# Reshaping a nanobody against CutA

Our target was the cation tolerance protein CutA, from the Microgenomates group: MLIFTTATNRKQAVEIGDKLLREKTIACYNLVPIQSKYWWKGKTVEDNEILMLIKTRKENFRRVEKTILENSIYETPEVIAIKPSKVNNKYLDWLNALIDKY

The starting nanobody was: QVQLQESGGGLVQAGGSLRLSCAKSGRTSGTKYMGWFRQAPGKEREFVAAILLGNGNTNYADSVKGRFTILRDKGMNTAYLQMNSLEPEDTAVYYCAAFSLIRPGGGWRIFWGQGTQVTVSS

The predicted pose of the binder on its target:
Amino acid sequence: MLIFTTATNRKQAVEIGDKLLREKTIACYNLVPIQSKYWWKGKTVEDNEILMLIKTRKENFRRVEKTILENSIYETPEVIAIKPSKVNNKYLDWLNALIDKY
Amino acid sequence: QVQLQESGGGLVQAGGSLRLSCAKSGRTSGTKYMGWFRQAPGKEREFVAAILLGNGNTNYADSVKGRFTILRDKGMNTAYLQMNSLEPEDTAVYYCAAFSLIRPGGGWRIFWGQGTQVTVSS
Repeated sequence: MLIFTTATNRKQAVEIGDKLLREKTIACYNLVPIQSKYWWKGKTVEDNEILMLIKTRKENFRRVEKTILENSIYETPEVIAIKPSKVNNKYLDWLNALIDKY
Repeated sequence: QVQLQESGGGLVQAGGSLRLSCAKSGRTSGTKYMGWFRQAPGKEREFVAAILLGNGNTNYADSVKGRFTILRDKGMNTAYLQMNSLEPEDTAVYYCAAFSLIRPGGGWRIFWGQGTQVTVSS
């Protein structure tokens, strides 16, 4: 399972990601600098964020969501889960070995 | 629709201590922080301290570091500001705030209490 979330900056993203790693609810996270554009008070606004790509198992979604929500400063954090259609076996084995304890 | 009720203000001698309390009522909004701001007469309201309700992480203004401590209760509906080693310059109306970042570029959503006076005499 891939989980997408955003953080306001790299410091916040690392704090969330490192906590998830310590809890062993995820195998890894990636950070991607992004520009976001969205509607606010009748006009579009733009800003910079960090996109987090989180690799975990579907059974951990609620635990990952809880940690994201507890540590996010956003009023309405996004936590979007996507089921990959295929994952190569060696990568899947590595992922499962890192989070099996939960 | 968050409402904040402060208590614990008053008069204290320099070097003394005081504890402020703020109770949050309301069950919506996605509030992420509770904290305090203060405003002395003729000055702008300034940040004092905040705690992130979900994880307990704290932030302090430089002027109060080491003297003030912000705490939360287990239920995450009450925040406390322990103020030690008070100085006359700490005299202000202290406002409880509940706030969260709406999104980057969207600004902060802030709910304010009514304020409580803290007066530090020399």

The site spanned the target's strand residues Y38, W40 and V45 to E49, helical L69 to N71, and a loop carrying I73, Y74 and E75. The binder's CDR1 and CDR2 lay against the helix and loop, while CDR3 reached from the loop to the strands. Numbering runs sequentially along each chain, without an antibody scheme.

All structures and effects here are computed, and none was checked by experiment. Each step was compared with the reference, the best design up to that point.

## Step 1: G54L

We began in CDR2, where G54 only grazed the target's E70. With leucine there, predicted affinity fell. The new side chain packed on E70, but CDR3's backbone hydrogen bonds to target Y38 and W40 were rearranged or lost. A local gain may have disturbed the fit elsewhere.

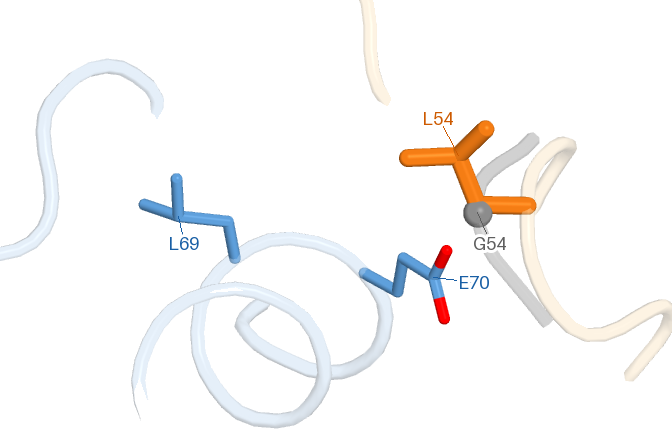
G54L near target L69 and E70, with the old side chain gray, the new one orange and target residues blue. Throughout, dashed lines are the polar contacts of just the one model drawn; the text follows the consensus of the predictions, so the two can differ.

## Step 2: L101D + G105H

In CDR3, L101 packed on target I73 and Y74 and made backbone hydrogen bonds with I73 and E75, while G105's backbone bonded to D47. The pair was predicted to destabilize the complex severely. No reliable pose emerged. Putting a charge against a hydrophobic patch is a plausible cause, though the histidine may have contributed.

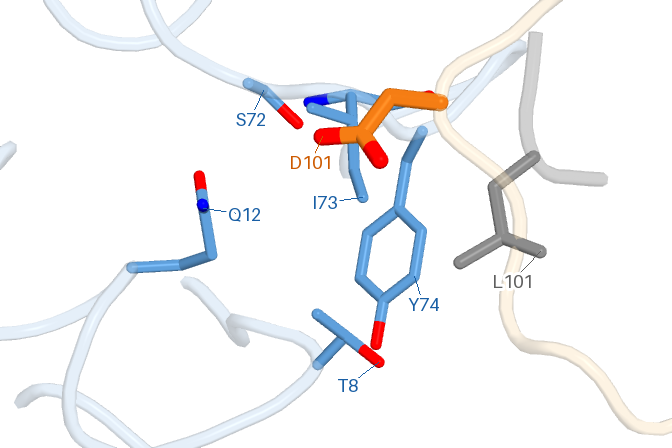
L101D, laid onto the earlier pose, near target I73 and Y74.

## Step 3: P104D + G105S

P104 rested on target D47, E49 and Y74, beside G105 and its bond to D47. These substitutions were expected to reduce affinity. Serine added hydrogen bonds to target E46 and D47, but aspartate sat close to D47, and binder G106 lost its bonds to Y38 and W40. Charge repulsion and the loss of proline's rigidity could both have mattered.

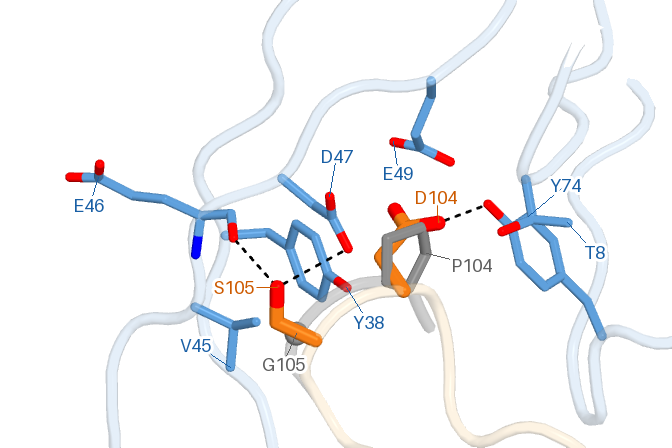
P104D + G105S near target E46, D47 and E49.

## Step 4: G54S + G105S

Here the glycines facing target E70 and D47 both became serine. Predicted affinity dropped. S54 bonded to the target's E70 backbone and S105 to E46 and D47, yet binder L52 and N55 lost packing on I73 and N71. The extra hydrogen bonds apparently did not compensate.

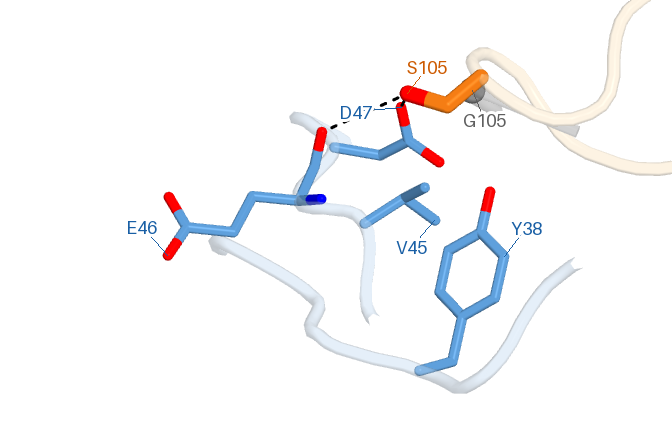
G105S near target Y38, V45, E46 and D47.

## Step 5: G30S + G105E

G30, in CDR1, scarcely reached target E75, and G105 held D47 through its backbone. Predicted affinity rose, and this design became the reference. S30 packed on E75, while E105 hydrogen-bonded to target N48 despite lying near the like-charged D47. Binder R103 now packed on W40 and V45. These contacts may have outweighed the repulsion, but neither substitution can take the credit alone.

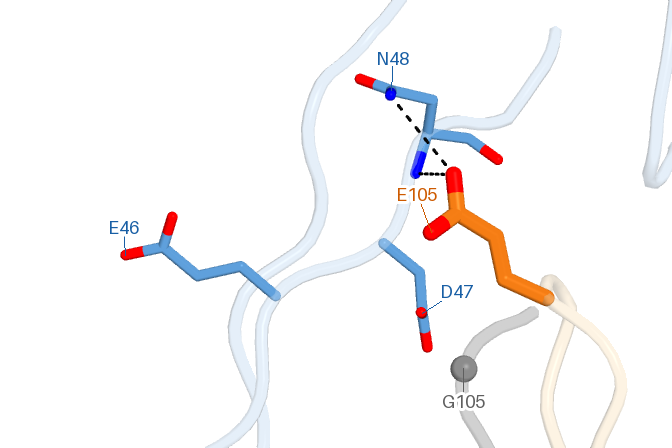
G105E near target E46, D47 and N48, with the old binder laid onto the new pose.

## Step 6: G54L

On the new reference, G54 still made only a glancing contact with target E70. Leucine was predicted to destabilize the complex. It packed on E70 as before, while binder L52 left I73 and S100 lost its hydrogen bond to E75. Again, added bulk seemed to unsettle other contacts.

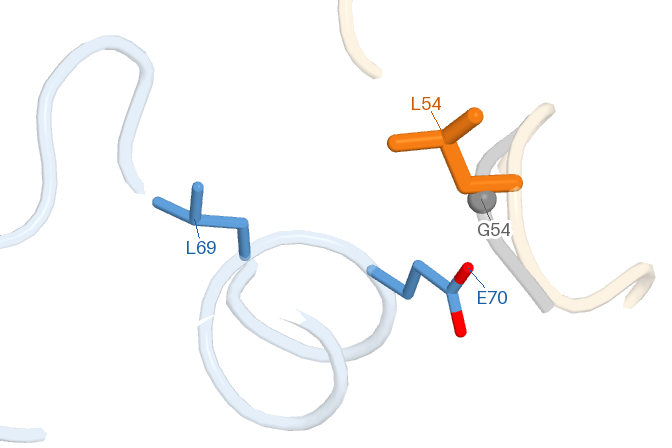
G54L beside target L69 and E70.

## Step 7: N55S + R109T

N55, in CDR2, hydrogen-bonded to target N71, and R109, in CDR3, formed a salt bridge with E75. Replacing both lowered predicted affinity. S55 made a backbone bond with target E70 instead, and T109 hardly reached E75. The shorter side chains probably gave up useful polar contacts, in unknown shares.

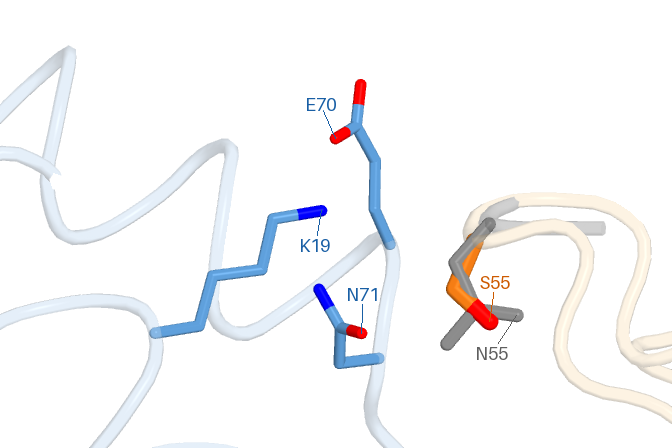
N55S near target K19, E70 and N71.

## Step 8: L101Y

This step changed only the leucine lying on target I73 and Y74. Tyrosine was expected to reduce affinity sharply. It kept that packing and the backbone bonds, and also reached target T8, but binder L52, S100 and R103 lost contacts with I73, E75 and W40, respectively. The ring may have been too bulky, although the contacts hardly explain so large a loss.

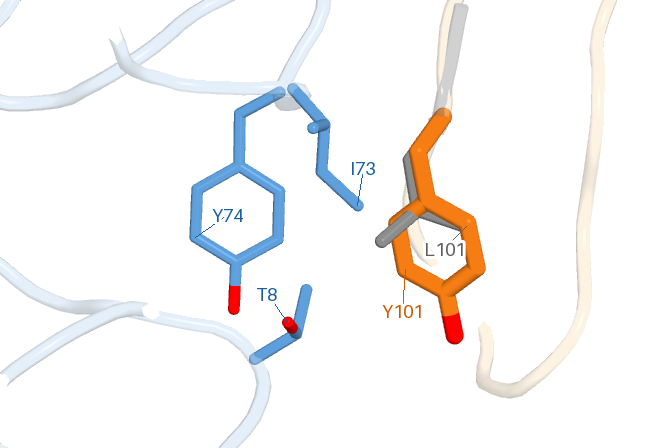
L101Y near target T8, I73 and Y74.

## Step 9: S100T + R109G

Both CDR3 residues engaged target E75, S100 by a hydrogen bond and R109 by a salt bridge. Predicted affinity fell steeply. The binder could not be placed with confidence. Glycine removed the positive partner of E75, a possible cause, but threonine's branching may also have interfered.

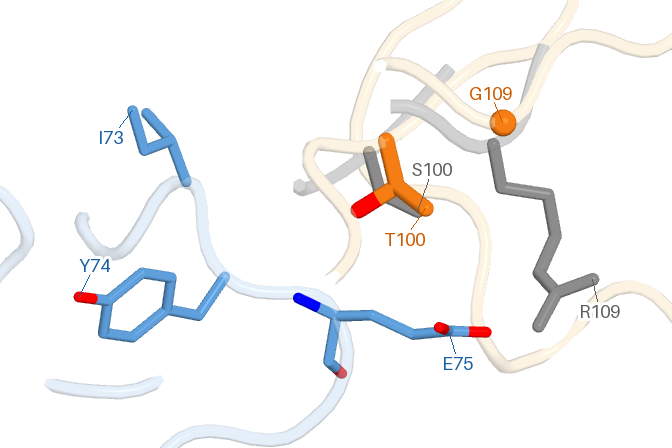
S100T + R109G near target I73, Y74 and E75.

## Step 10: R103S + P104V

R103 packed on target W40 and V45 and paired with D47, while P104 lay on D47, E49 and Y74. The combination was predicted to destabilize the complex greatly. It yielded no dependable pose, perhaps because the loop lost both a complementary charge and a backbone constraint.

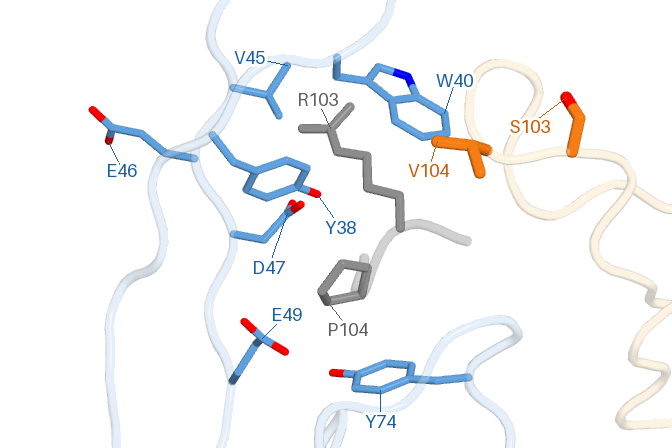
R103S + P104V, laid onto the earlier pose, near target W40, D47 and E49.

## Step 11: P104E

Next, P104 alone was replaced, at its seat on target D47, E49 and Y74. The result was a large fall in predicted affinity. With no trustworthy pose, we can only infer that glutamate both loosened the loop and repelled the neighboring acids.

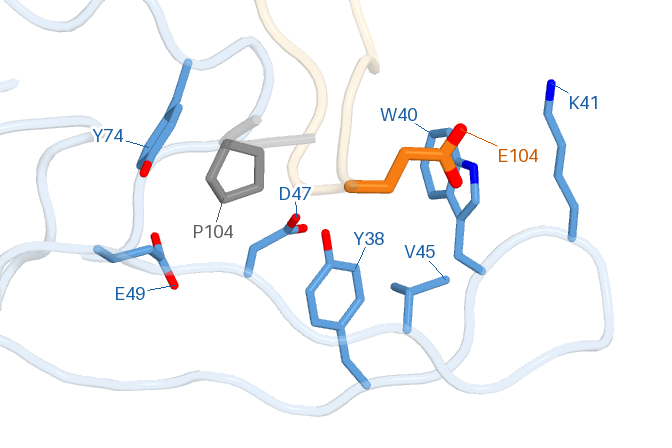
P104E, laid onto the earlier pose, near target D47, E49 and Y74.

## Step 12: W108T + R109T

In CDR3, W108 brushed target I73, and R109 paired with E75. The double threonine was expected to reduce affinity drastically. Its placement was uncertain. R109T had accompanied a milder loss in step 7, so tryptophan may help support the loop, though the partner substitutions differed.

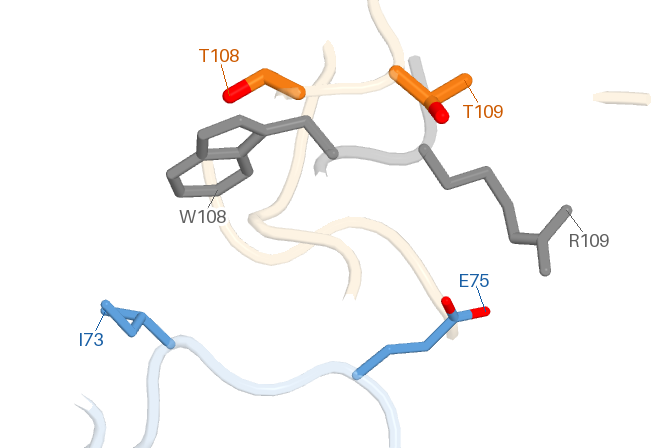
W108T + R109T near target I73 and E75.

## Step 13: G106V

In the reference, CDR3's G106 had no persistent contact with the target. Valine was predicted to stabilize the complex, and it joined S30 and E105 in the new reference. It packed on target Y38 and W40, while binder R103 gained Y38 packing and a salt bridge with E49. Covering the aromatic surface with a compact hydrophobic group probably outweighed the contacts lost around target E75.

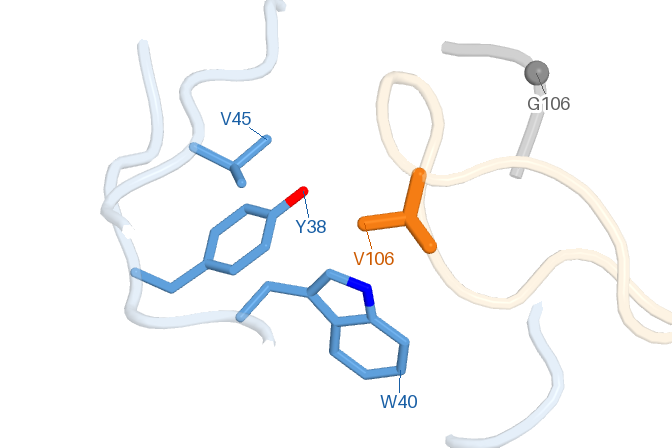
G106V near target Y38, W40 and V45, with the old binder laid onto the new pose.

## Step 14: S100N + I102V

S100 now packed on target E75, and its CDR3 neighbor I102 on W40. With both replaced, predicted affinity plunged. The pose shifted, leaving N100 and V102 only skimming target I73 and Y74. Either change could have disturbed the seating of the loop.

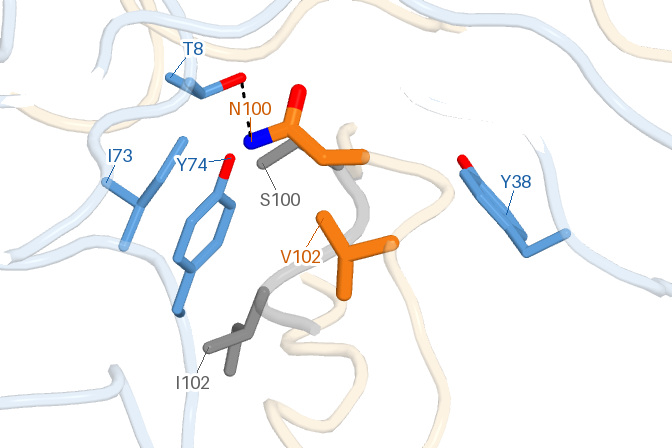
S100N + I102V near target Y38, I73 and Y74, with the old binder laid onto the new pose.

## Step 15: P104M

P104 at this point lay against target D47 and Y74. Methionine was expected to reduce affinity. It packed on target T8, D47 and E49 but left Y74. Since it carries no charge, repulsion cannot be the whole story here, and proline's shape or stiffness probably mattered.

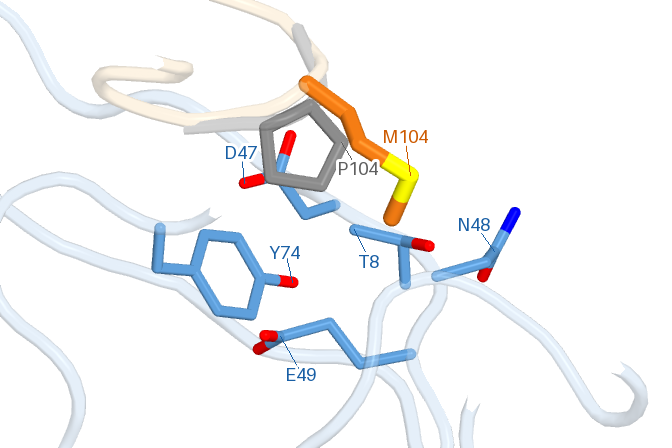
P104M near target T8, D47, E49 and Y74.

## Step 16: P104T

The same proline, on target D47 and Y74, then became threonine. Predicted affinity declined. Threonine hydrogen-bonded to target T8 and Y74, but binder R103 lost its salt bridge with D47. This suggests that proline helped position the adjacent arginine.

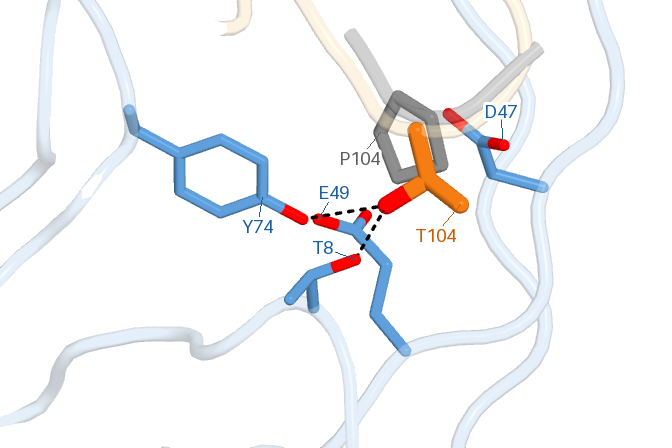
P104T near target T8, D47 and Y74.

## Step 17: R103N

R103 packed on target Y38 and formed salt bridges with D47 and E49. Asparagine was predicted to destabilize the complex substantially. It packed on and hydrogen-bonded to Y38, but the salt bridges vanished and binder V106 came off Y38. A short, neutral side chain seemed a poor match for this acidic patch.

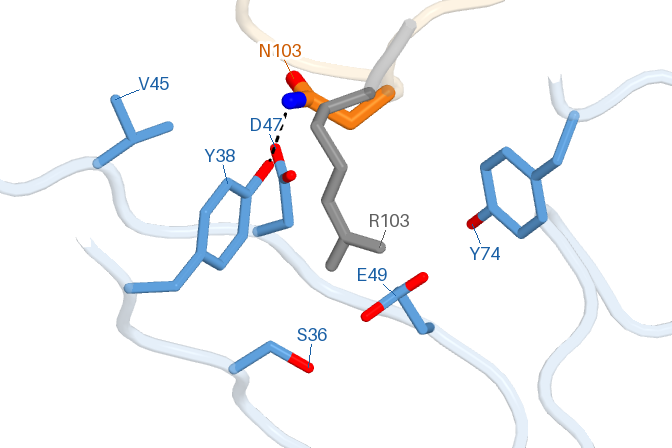
R103N near target Y38, D47 and E49.

## Step 18: S30R + L101G

S30 was by now only marginally touching target E75, while L101 still covered I73 and Y74. Predicted affinity collapsed. No credible pose was found. Losing leucine's packing would fit the other results at 101, though the arginine's role remains unresolved.

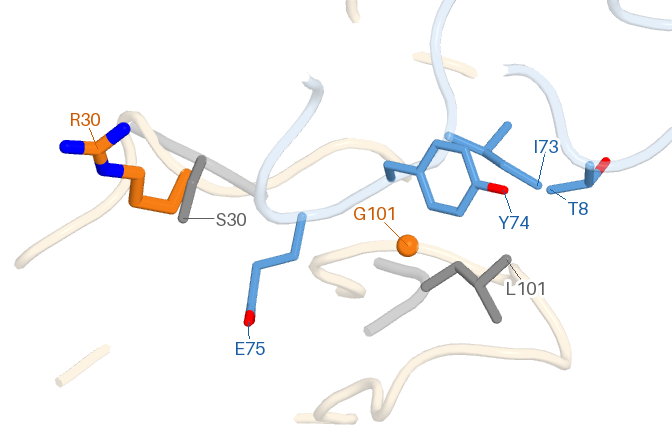
S30R + L101G, laid onto the earlier pose, near target I73, Y74 and E75.

## Step 19: G54I

We returned to G54, at the edge of target E70. Isoleucine was expected to reduce affinity by a wide margin. It packed on E70, and binder N55 lost its packing on N71. That small change does not explain the size of the loss, but this turn may need glycine's backbone freedom.

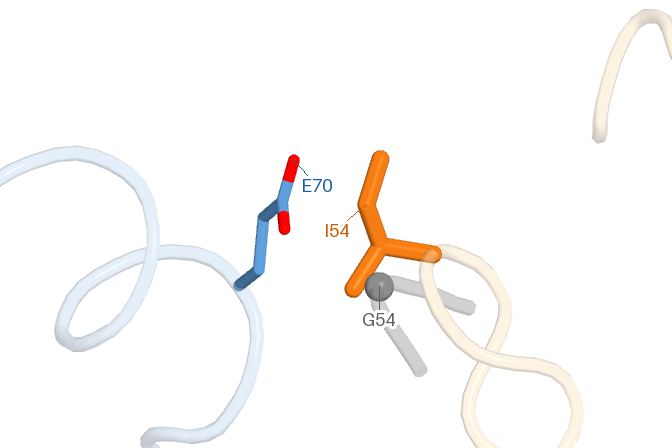
G54I beside target E70.

## What this target asks of a binder

The best design came from step 13 and carried G30S + G105E + G106V, with predicted affinity far above the start and a confidently modelled interface.

Its sequence was: QVQLQESGGGLVQAGGSLRLSCAKSGRTSSTKYMGWFRQAPGKEREFVAAILLGNGNTNYADSVKGRFTILRDKGMNTAYLQMNSLEPEDTAVYYCAAFSLIRPEVGWRIFWGQGTQVTVSS

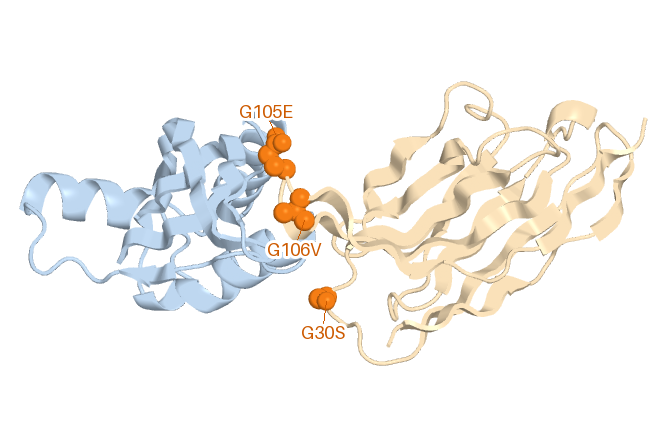
The whole final complex, with the target pale blue, the binder pale orange and the changed side chains as orange spheres.

The predictions favored a CDR3 that combined hydrophobic packing with complementary charge. That meant leucine at binder position 101 on target I73 and Y74, arginine at 103 against D47 and E49, proline at 104, and valine at 106 on Y38 and W40.

Binder S30 and E105 were favored as a pair. S100 and R109 on target E75, I102 on W40, W108 on I73 and N55 on N71 also appeared worth keeping, though none was changed alone. Binder K32, Y33 and L52 supported the interface around target I73 and were never varied.

The predictions argued against any tested side chain at 54, an aromatic ring at 101, removing the charge at 103, and replacing proline 104, especially with glutamate. New contacts often came with lower predicted affinity. The one substitution that raised it alone put a small hydrophobic side chain on the target's aromatic surface.